# Changing a Nanobody Against Gamma-Glutamylcyclotransferase

The target is gamma-glutamylcyclotransferase from Eubacteriales, and the binder is a nanobody.

Target sequence: MAERYYLAYGSNLNIQQMGLRCPFALPIGTVQLHGYELVFKGSKTGSYLTIQEREDSSVPAAVWRVTSVDEARLDRYEGYPRFYYKKPVEVNVLDRWQEKNRILTAFVYVMREYRPYGLPSPEYVEVCRKGYMDFDLDLGELGKALERTREEMRKNERG

Starting nanobody sequence: QVQLQESGGGLVQAGGSLRLSCVASGRISSGIAMVWFRQAPGKERKFVAAIWVSNTYDAESVKGRFTISRDNAKNTVHLQMNSLKPEDTAVYYCHSKPLWSKESYWGKGTQVTVSS

Folding the sequences together gives this model.
């Protein structure tokens, strides 16, 4: 069964949720995805984390090893390819099993850029917060994503 | 607090098999990974295999030859080692690690010696 690396920066950091969605997934380690920043975007039915290009910024993330079955399930949950699309990223992950850094190529879901900024539900934020805790990531980055989204929404309301 | 005890090491000829066991005592949080490492004389400790829930991860040097498994009812992790080679000679350590915690627990190790 073919396996790939998947970079998660949102609710799929939540190990309990990821276990339900992707039963064959194995967490590999954590990384900082350079050249991107976190924001919330979405639709009328809700807003979710995405990344957008930003020089001098980084996004805390985790890398999962996933099977083709897991990836098909992720594609469904992410609304691929209409809501999120996939792109490859090269990352230097701290492999927590082998206790060494590894350079590997992962795929990452990115929300279609035309989606409007929007604030997430408290329930979604809590899932993401748990995921940050699960991987010992800096919770301040999640708070920065919320503030960044509010600022972008204010810009779009007035010229 | 977790205490780990390895067993099953010994002397075996190349091509042979051994089965290591690691019994954990004390309270183990749900979702703790169990890992085998090994250390040859004068070398750094190296990862061998891990099991998290039911998913396994093997070092390339042992893939297809070693199988890690877990018996949750007995708080025991096994390492089935087949097709053993002299380069597998090492002290094998059981390692218990809460996911992404800095705290970890190590066993005392069990010697595996593979003769040619």
């Amino acid at each position: 069964m073919a396996e790939r690396y998947y970079l998660a920066y949102g609710s799929n950091l939540n190990i309990q949720q990821m276990g339900l969605r992707c039963p064959f997934a194995l967490p590999i380690g954590t990384v900082q995805l350079h050249g991107y920043e976190l924001v919330f975007k979405g639709s009328k039915t809700g807003s979710y984390l995405t990344i957008q290009e930003r020089e001098d910024s980084s996004v805390p993330a985790a890398v999962w090893r996933v099977t083709s079955v897991d990836e098909a399930r992720l594609d469904r949950y992410e609304g691929y390819p209409r809501f999120y699309y996939k792109k490859p990223v090269e990352v230097n992950v701290l492999d927590r099993w082998q206790e060494k850094n590894r350079i590997l190529t992962a795929f990452v879901y990115v929300m279609r850029e035309y989606r409007p900024y929007g604030l997430p539900s408290p329930e979604y934020v809590e899932v993401c917060r748990k995921g940050y805790m699960d991987f010992d990531l800096d919770l301040g980055e999640l708070g920065k994503a919320l503030e960044r989204t509010r600022e972008e929404m204010r810009k779009n309301e007035r010229g | 607090q977790v205490q780990l005890q390895e067993s099953g090491g010994g002397l075996v000829q190349a091509g042979g098999s051994l089965r290591l066991s690691c019994v954990a005592s004390g309270r183990i949080s749900s979702g703790i990974a169990m890992v085998w490492f090994r250390q040859a004389p004068g070398k750094e400790r190296k990862f061998v295999a891990a099991i998290w829930v039911s998913n396994t991860y093997d070092a390339e040097s042992v893939k297809g030859r070693f199988t890690i498994s877990r018996d949750n009812a007995k708080n025991t992790v096994h390492l089935q080692m087949n097709s053993l080679k002299p380069e597998d000679t090492a002290v094998y350590y059981c390692h218990s690690k809460p996911l992404w915690s800095k705290e970890s627990y190590w066993g005392k190790g069990t010697q595996v010696t593979v003769s040619s």

The structures and binding effects described here were all computed; none was measured in a laboratory. Residues are numbered sequentially along each chain as shown, not by an antibody numbering scheme.

## Tyr57 to asparagine, Trp100 to aspartate

The first mutant had asparagine in place of Tyr57 and aspartate in place of Trp100. In the starting design, Tyr57, in CDR2, touched the target's Leu26, Asp95, Trp97 and Gln98 and hydrogen-bonded to Asp95, Gln98 and Arg102. Trp100, in CDR3, lay against the target's Pro27, Gly29, Arg96, Asp134 and Phe135.

Predicted binding was far weaker, so the starting design remained the best design so far. Neither new side chain was placed reliably. Two large aromatic surfaces had gone at once, which probably hurt, but the pair cannot show which loss mattered more.

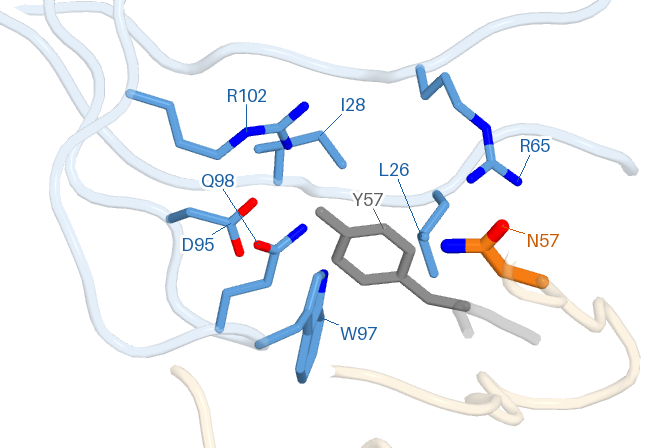
Asparagine (orange) in place of the binder's Tyr57 (gray), with the target's Leu26, Asp95, Trp97, Gln98 and Arg102 among the residues in blue. Only one of the repeated predictions is pictured each time, with dashes for its possible hydrogen bonds; the description keeps to bonds found in a majority of the models.

## Asn55 to phenylalanine, Trp100 to asparagine

Here phenylalanine took the place of Asn55, and asparagine that of Trp100. Asn55, in CDR2, used its side chain to hydrogen-bond to the backbone of the target's Pro23 and Ala25, and it also touched Phe24. Trp100 had the broad CDR3 contacts already described.

This mutant, too, was predicted to bind far more weakly, and it was set aside. The model gave no dependable position for either residue. Phenylalanine cannot make asparagine's side-chain hydrogen bonds, and asparagine offers much less surface than tryptophan; either could have contributed.

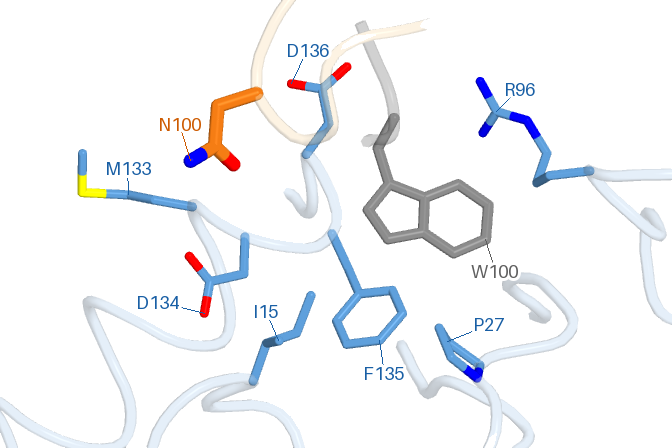
Asparagine in place of the binder's Trp100, laid onto the earlier design's pose, with the target's Pro27, Arg96, Asp134 and Phe135 among the residues drawn.

## Ala33 to leucine, Trp100 to aspartate

This mutant carried leucine in place of Ala33 and aspartate in place of Trp100. Ala33, in CDR1, was a small residue resting against the target's Trp97. The aspartate at 100 was the same change seen in the first mutant, now with a different partner.

The changes were predicted to diminish binding greatly, and the best design so far stood. Again, neither residue had a trustworthy placement. Aspartate would have put a negative charge near the target's Asp134, a plausible source of repulsion, while leucine may have been too bulky beside Trp97. The two effects could not be separated.

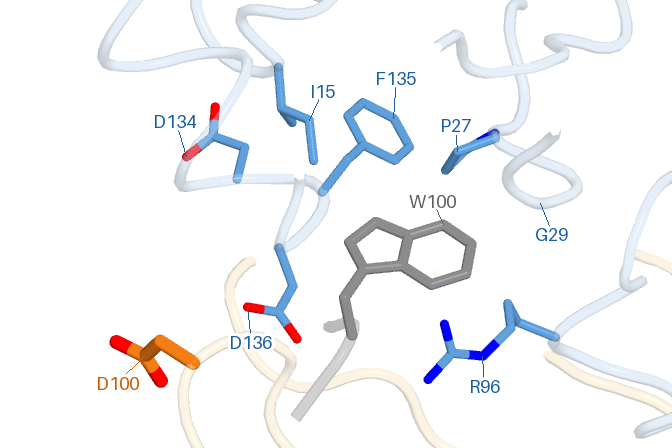
Aspartate in place of the binder's Trp100, laid onto the earlier design's pose, with the target's Pro27, Arg96, Asp134 and Phe135 among the residues drawn.

## Ala50 to asparagine, Lys97 to glutamine

Asparagine replaced Ala50, and glutamine replaced Lys97. Ala50, in CDR2, touched the target's Trp97. Lys97, in CDR3, formed a salt bridge with the target's Glu99, although it also sat near the like-charged Arg96.

Predicted binding fell sharply, and neither change was kept. The new side chains had no well-defined positions. Glutamine is uncharged and could not have kept the salt bridge, and asparagine put a polar group where a small nonpolar one had met Trp97. Either might explain part of the drop.

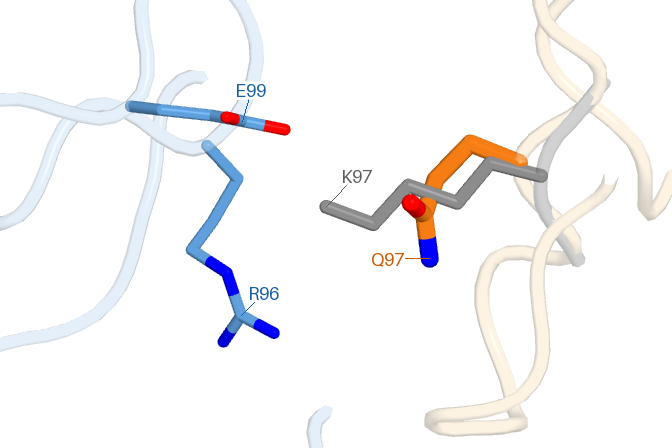
Glutamine in place of the binder's Lys97, laid onto the earlier design's pose, with the target's Arg96 and Glu99.

## Asn55 to isoleucine, Tyr57 to asparagine

Two CDR2 residues changed together: isoleucine in place of Asn55 and asparagine in place of Tyr57. The first removed the side chain that bonded to the backbone of the target's Pro23 and Ala25; the second removed the tyrosine that reached Asp95, Trp97, Gln98 and Arg102.

The mutant was predicted to bind more weakly, so the best design so far was unchanged. This time the interface could be read. Ile55 touched the target's Phe24 and Leu26, while Asn57 kept contact with Leu26 and hydrogen-bonded to Arg65. The added nonpolar contact apparently did not make up for the lost hydrogen bonds and aromatic surface.

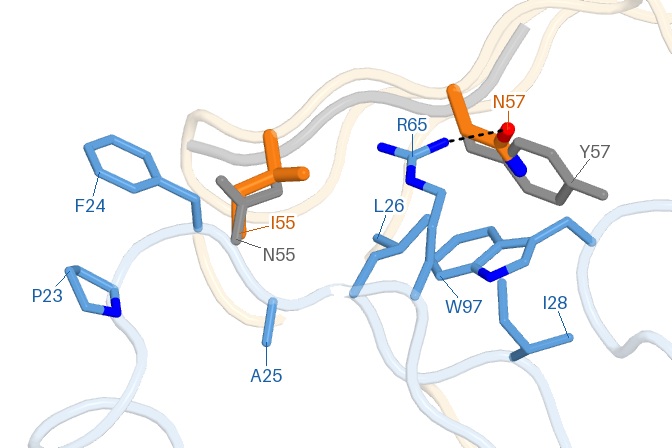
Isoleucine in place of the binder's Asn55 and asparagine in place of its Tyr57, with the target's Pro23, Phe24, Ala25, Leu26, Arg65 and Trp97 among the residues drawn.

## Tyr57 to asparagine, Leu99 to methionine

Asparagine again stood in for Tyr57, now with methionine in place of Leu99. Leu99, in CDR3, touched the target's Ile15.

Predicted binding was much weaker, and both changes were dropped. Asn57 kept only its contact with the target's Leu26, and Met99 had no more than slight contact with Pro27 and Trp97. The loss of tyrosine's polar and aromatic contacts is a likely contributor, but methionine's share is unknown.

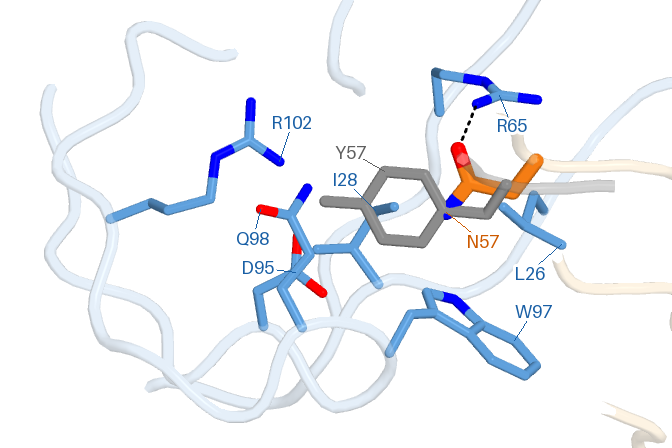
Asparagine in place of the binder's Tyr57, with the target's Leu26, Asp95, Trp97, Gln98 and Arg102 among the residues drawn.

## Tyr57 to tryptophan, Lys97 to aspartate

This mutant kept an aromatic residue in CDR2, with tryptophan in place of Tyr57, and reversed a charge in CDR3, with aspartate in place of Lys97. The lysine had been paired with the target's Glu99.

The pair was predicted to weaken binding severely, and the best design so far stayed in place. No reliable contacts could be assigned to either residue. Aspartate near Glu99 would have set two negative charges against each other, a reasonable suspect. Tryptophan is also larger than tyrosine and lacks its hydroxyl, so the aromatic change cannot be cleared of blame.

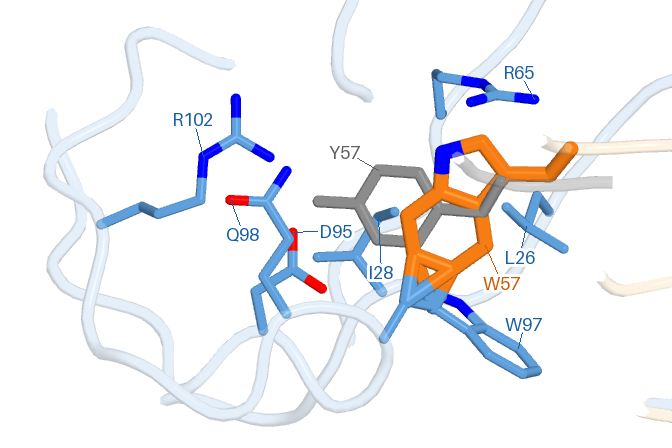
Tryptophan in place of the binder's Tyr57, with the target's Leu26, Asp95, Trp97, Gln98 and Arg102 among the residues drawn.

## Tyr57 to threonine

A single change put threonine in place of Tyr57. Threonine keeps a hydroxyl group but has no aromatic ring and is much smaller.

Predicted binding was weaker, and with nothing else altered, the effect belonged to this position. Thr57 still touched the target's Leu26 and Trp97, but the contacts with Asp95, Gln98 and Arg102 were gone. A hydroxyl alone was evidently not enough; the shorter side chain probably could not reach the same partners.

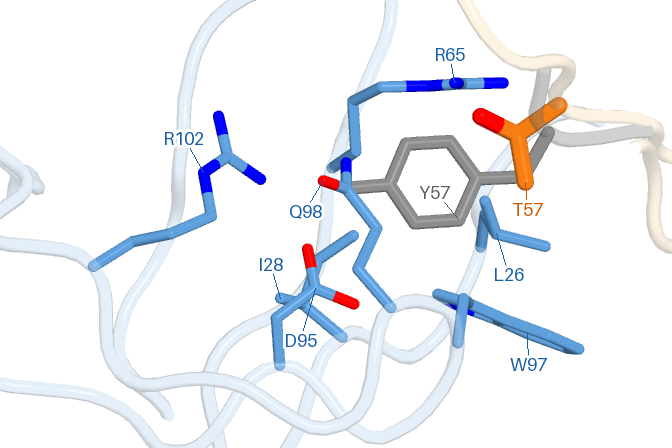
Threonine in place of the binder's Tyr57, with the target's Leu26, Asp95, Trp97, Gln98 and Arg102 among the residues drawn.

## Ala33 to valine

Another single change placed valine at Ala33, the small CDR1 residue against the target's Trp97. Valine is also nonpolar, but slightly larger.

Even so, the mutant was predicted to bind far more weakly, and alanine was retained. The model no longer gave a dependable arrangement at this position. Crowding near Trp97 is a plausible reason, and it would also fit the poor showing of the mutant with leucine here.

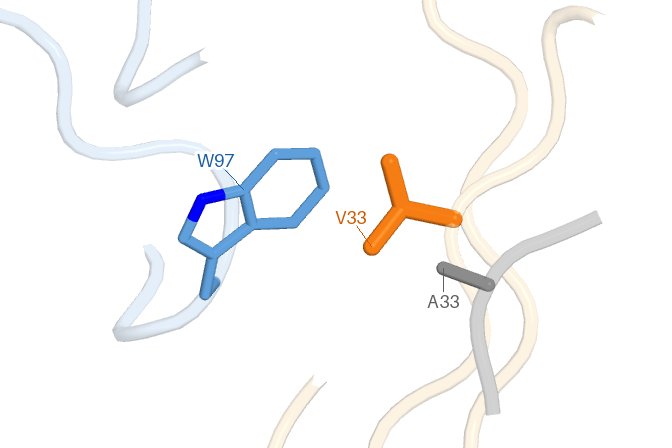
Valine in place of the binder's Ala33, with the target's Trp97.

## Val35 to threonine, Tyr57 to glutamate

Threonine replaced Val35, a CDR1 residue touching the target's Trp97, and glutamate replaced Tyr57. The first swapped a nonpolar side chain for a polar one of similar size; the second traded an aromatic ring for a negative charge.

The computed result was a large loss of binding, leaving the best design so far as it was. Neither residue settled into a reliable position. Glutamate lacks the ring and would have brought negative charge close to the target's Asp95, though threonine may have contributed as well.

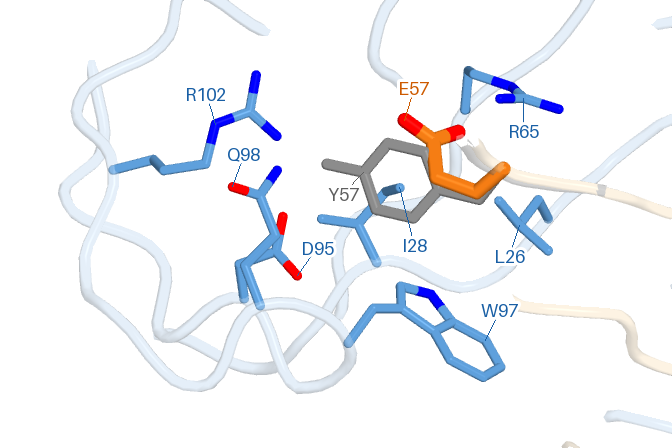
Glutamate in place of the binder's Tyr57, laid onto the earlier design's pose, with the target's Leu26, Asp95, Trp97, Gln98 and Arg102 among the residues drawn.

## Leu99 to glutamate

Glutamate in place of Leu99 was made alone. It exchanged a nonpolar CDR3 side chain, in contact with the target's Ile15, for a charged one.

Predicted binding was essentially unchanged, so the mutant did not displace the best design so far. The contact with Ile15 disappeared, but the backbone of Glu99 hydrogen-bonded to the target's Arg96. Nearby, the binder's Lys97 touched Trp97, the backbone of Trp100 also bonded to Arg96, and Ser101 met Asp136. These gains may have offset the loss.

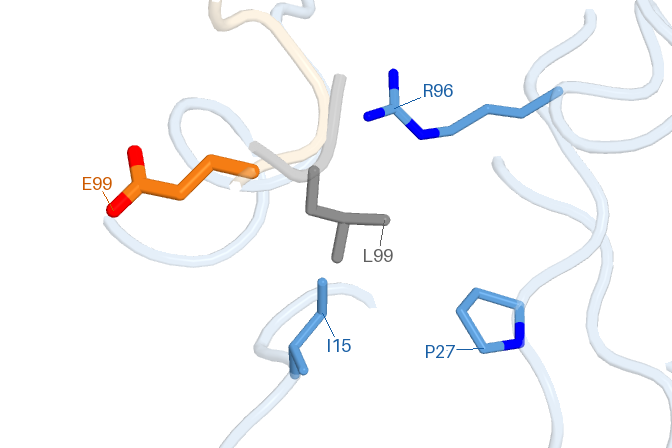
Glutamate in place of the binder's Leu99, with the target's Ile15, Pro27 and Arg96.

## Tyr57 to valine, Leu99 to phenylalanine

Valine took the place of Tyr57, and phenylalanine that of Leu99. An aromatic ring was thus removed from CDR2 and another added in CDR3.

The mutant was predicted to bind more weakly and was not carried forward. Val57 touched only the target's Leu26, whereas Phe99 lay against Pro27 and Trp97. The new ring apparently did not compensate for the polar and aromatic contacts lost with tyrosine.

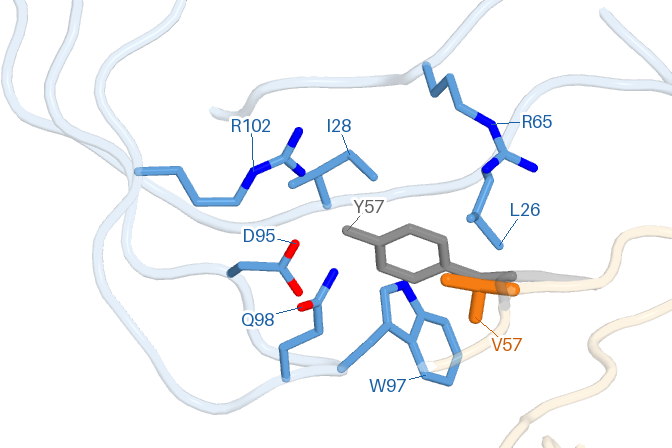
Valine in place of the binder's Tyr57, with the target's Leu26, Asp95, Trp97, Gln98 and Arg102 among the residues drawn.

## Asn55 to tryptophan, Tyr57 to asparagine

Tryptophan replaced Asn55 while asparagine replaced Tyr57. This put a large aromatic side chain where a small polar one had bonded to the target's backbone, and the reverse two positions away.

Predicted binding was much weaker, and both original residues stayed. The model could not place either replacement with confidence. Moving the aromatic group did not preserve the interface, perhaps because each position had made different contacts.

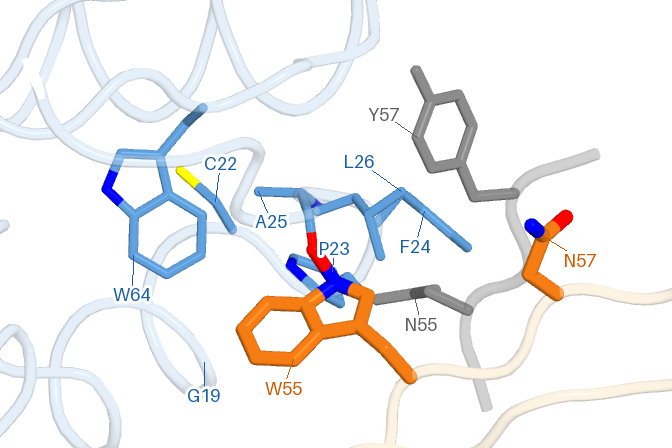
Tryptophan in place of the binder's Asn55 and asparagine in place of its Tyr57, with the target's Pro23, Phe24, Ala25, Leu26 and Trp64 among the residues drawn.

## Pro98 to arginine

Arginine in place of Pro98 was a single change in CDR3. The proline had made no lasting contact with the target.

This mutant was predicted to bind more strongly and became the best design so far, so Arg98 was carried forward. Yet arginine made no lasting contact either. The listed contacts do not explain the gain.

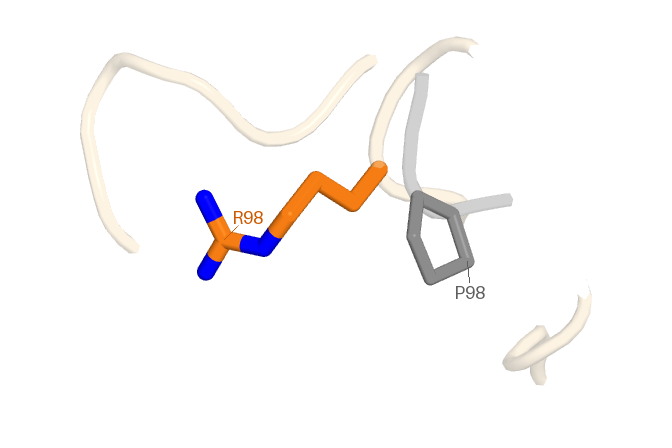
Arginine in place of the binder's Pro98, with no target residue close enough to be drawn.

## Ala33 to glycine, Val53 to arginine

Building on Arg98, this mutant had glycine in place of Ala33 and arginine in place of Val53. Ala33 touched the target's Trp97; Val53, in CDR2, had no steady partner.

Together the changes were predicted to boost binding, and both were kept. Gly33 only brushed Trp97, and Arg53 made slight contact with the target's Ile15 and Gly19. Elsewhere, Lys97 gained a salt bridge with Glu99 and Trp100 gained contact with Asp136, while Asn55 lost its bond to the backbone of Pro23. The gains at Lys97 and Trp100 may have helped, but the changes cannot be credited separately.

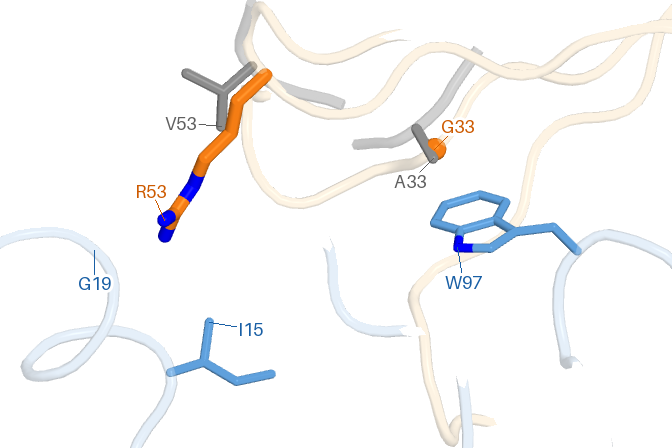
Glycine in place of the binder's Ala33 and arginine in place of its Val53, with the target's Ile15, Gly19 and Trp97.

## Arg53 to glycine, Tyr57 to arginine

Starting from the design with Gly33, Arg53 and Arg98, this mutant put glycine in place of Arg53 and arginine in place of Tyr57. Arg53 had only light contacts to lose; Tyr57 still had its full set.

Predicted binding dropped steeply, and neither change was accepted. Gly53 had no steady contact. Arg57 formed a salt bridge with the target's Asp95 and touched Leu26 and Gln98, but sat near the like-charged Arg65 and Arg102. Trp100 also lost Asp136. Repulsion and the missing aromatic ring may both have counted.

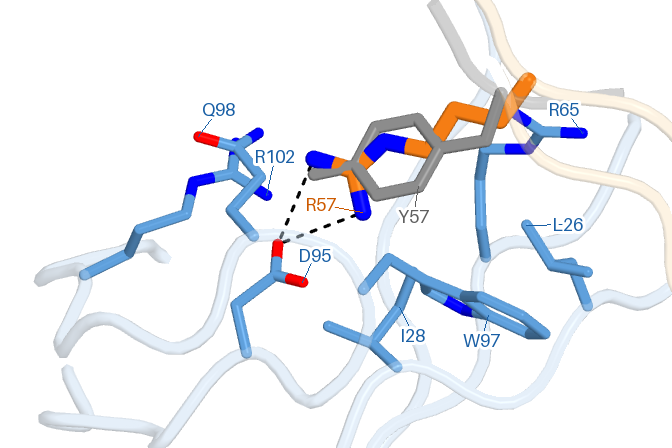
Arginine in place of the binder's Tyr57, with the target's Leu26, Arg65, Asp95, Trp97, Gln98 and Arg102 among the residues drawn.

## The final design

The best design overall combined Gly33, Arg53 and Arg98, and its predicted binding was far stronger than that of the starting design.

Final nanobody sequence: QVQLQESGGGLVQAGGSLRLSCVASGRISSGIGMVWFRQAPGKERKFVAAIWRSNTYDAESVKGRFTISRDNAKNTVHLQMNSLKPEDTAVYYCHSKRLWSKESYWGKGTQVTVSS

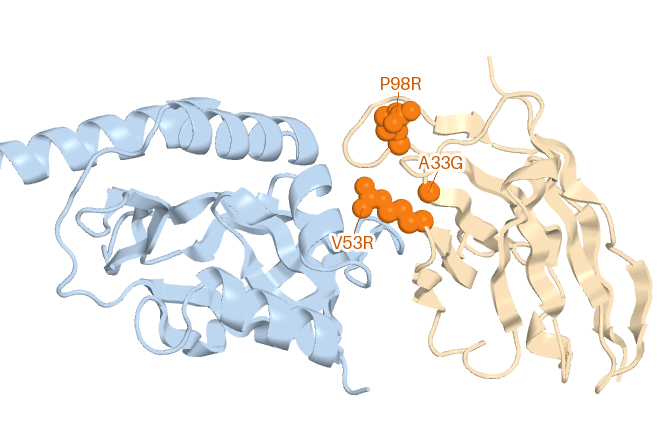
The whole final complex, with the target in pale blue, the binder in pale orange, and the side chains that differ from the start as orange spheres.

## What this target wants from a binder

The predictions favored tyrosine at binder position 57, where an aromatic ring and polar reach together met the target's Leu26, Asp95, Trp97, Gln98 and Arg102. Every replacement tried there accompanied weaker predicted binding, though only threonine was tested alone.

Around the target's Trp97, they favored very small residues at position 33: valine alone was costly, while glycine appeared in a stronger pair. Small, nonpolar Ala50 and nonpolar Val35 were also worth keeping, on less certain evidence, because their polar replacements were tested only alongside other changes.

In CDR3, the predictions favored a positive charge at 97, facing the target's Glu99, and a large aromatic residue at 100, spanning Pro27 to Phe135. Polar or acidic replacements there were best avoided, again with the caveat of paired changes. Position 99 was more tolerant, since glutamate alone made little difference. At 55, a side chain able to hydrogen-bond to the target's backbone looked preferable to a bulky nonpolar one, though this was never isolated.

Arginine at 98 was favored without a contact to explain it, and arginine at 53 only in combination with Gly33. Trp52, which touched the target's Ile15, Leu26, Pro27, Trp64 and Trp97, was never varied; its broad contacts made it a sensible residue to preserve, but its importance remained untested.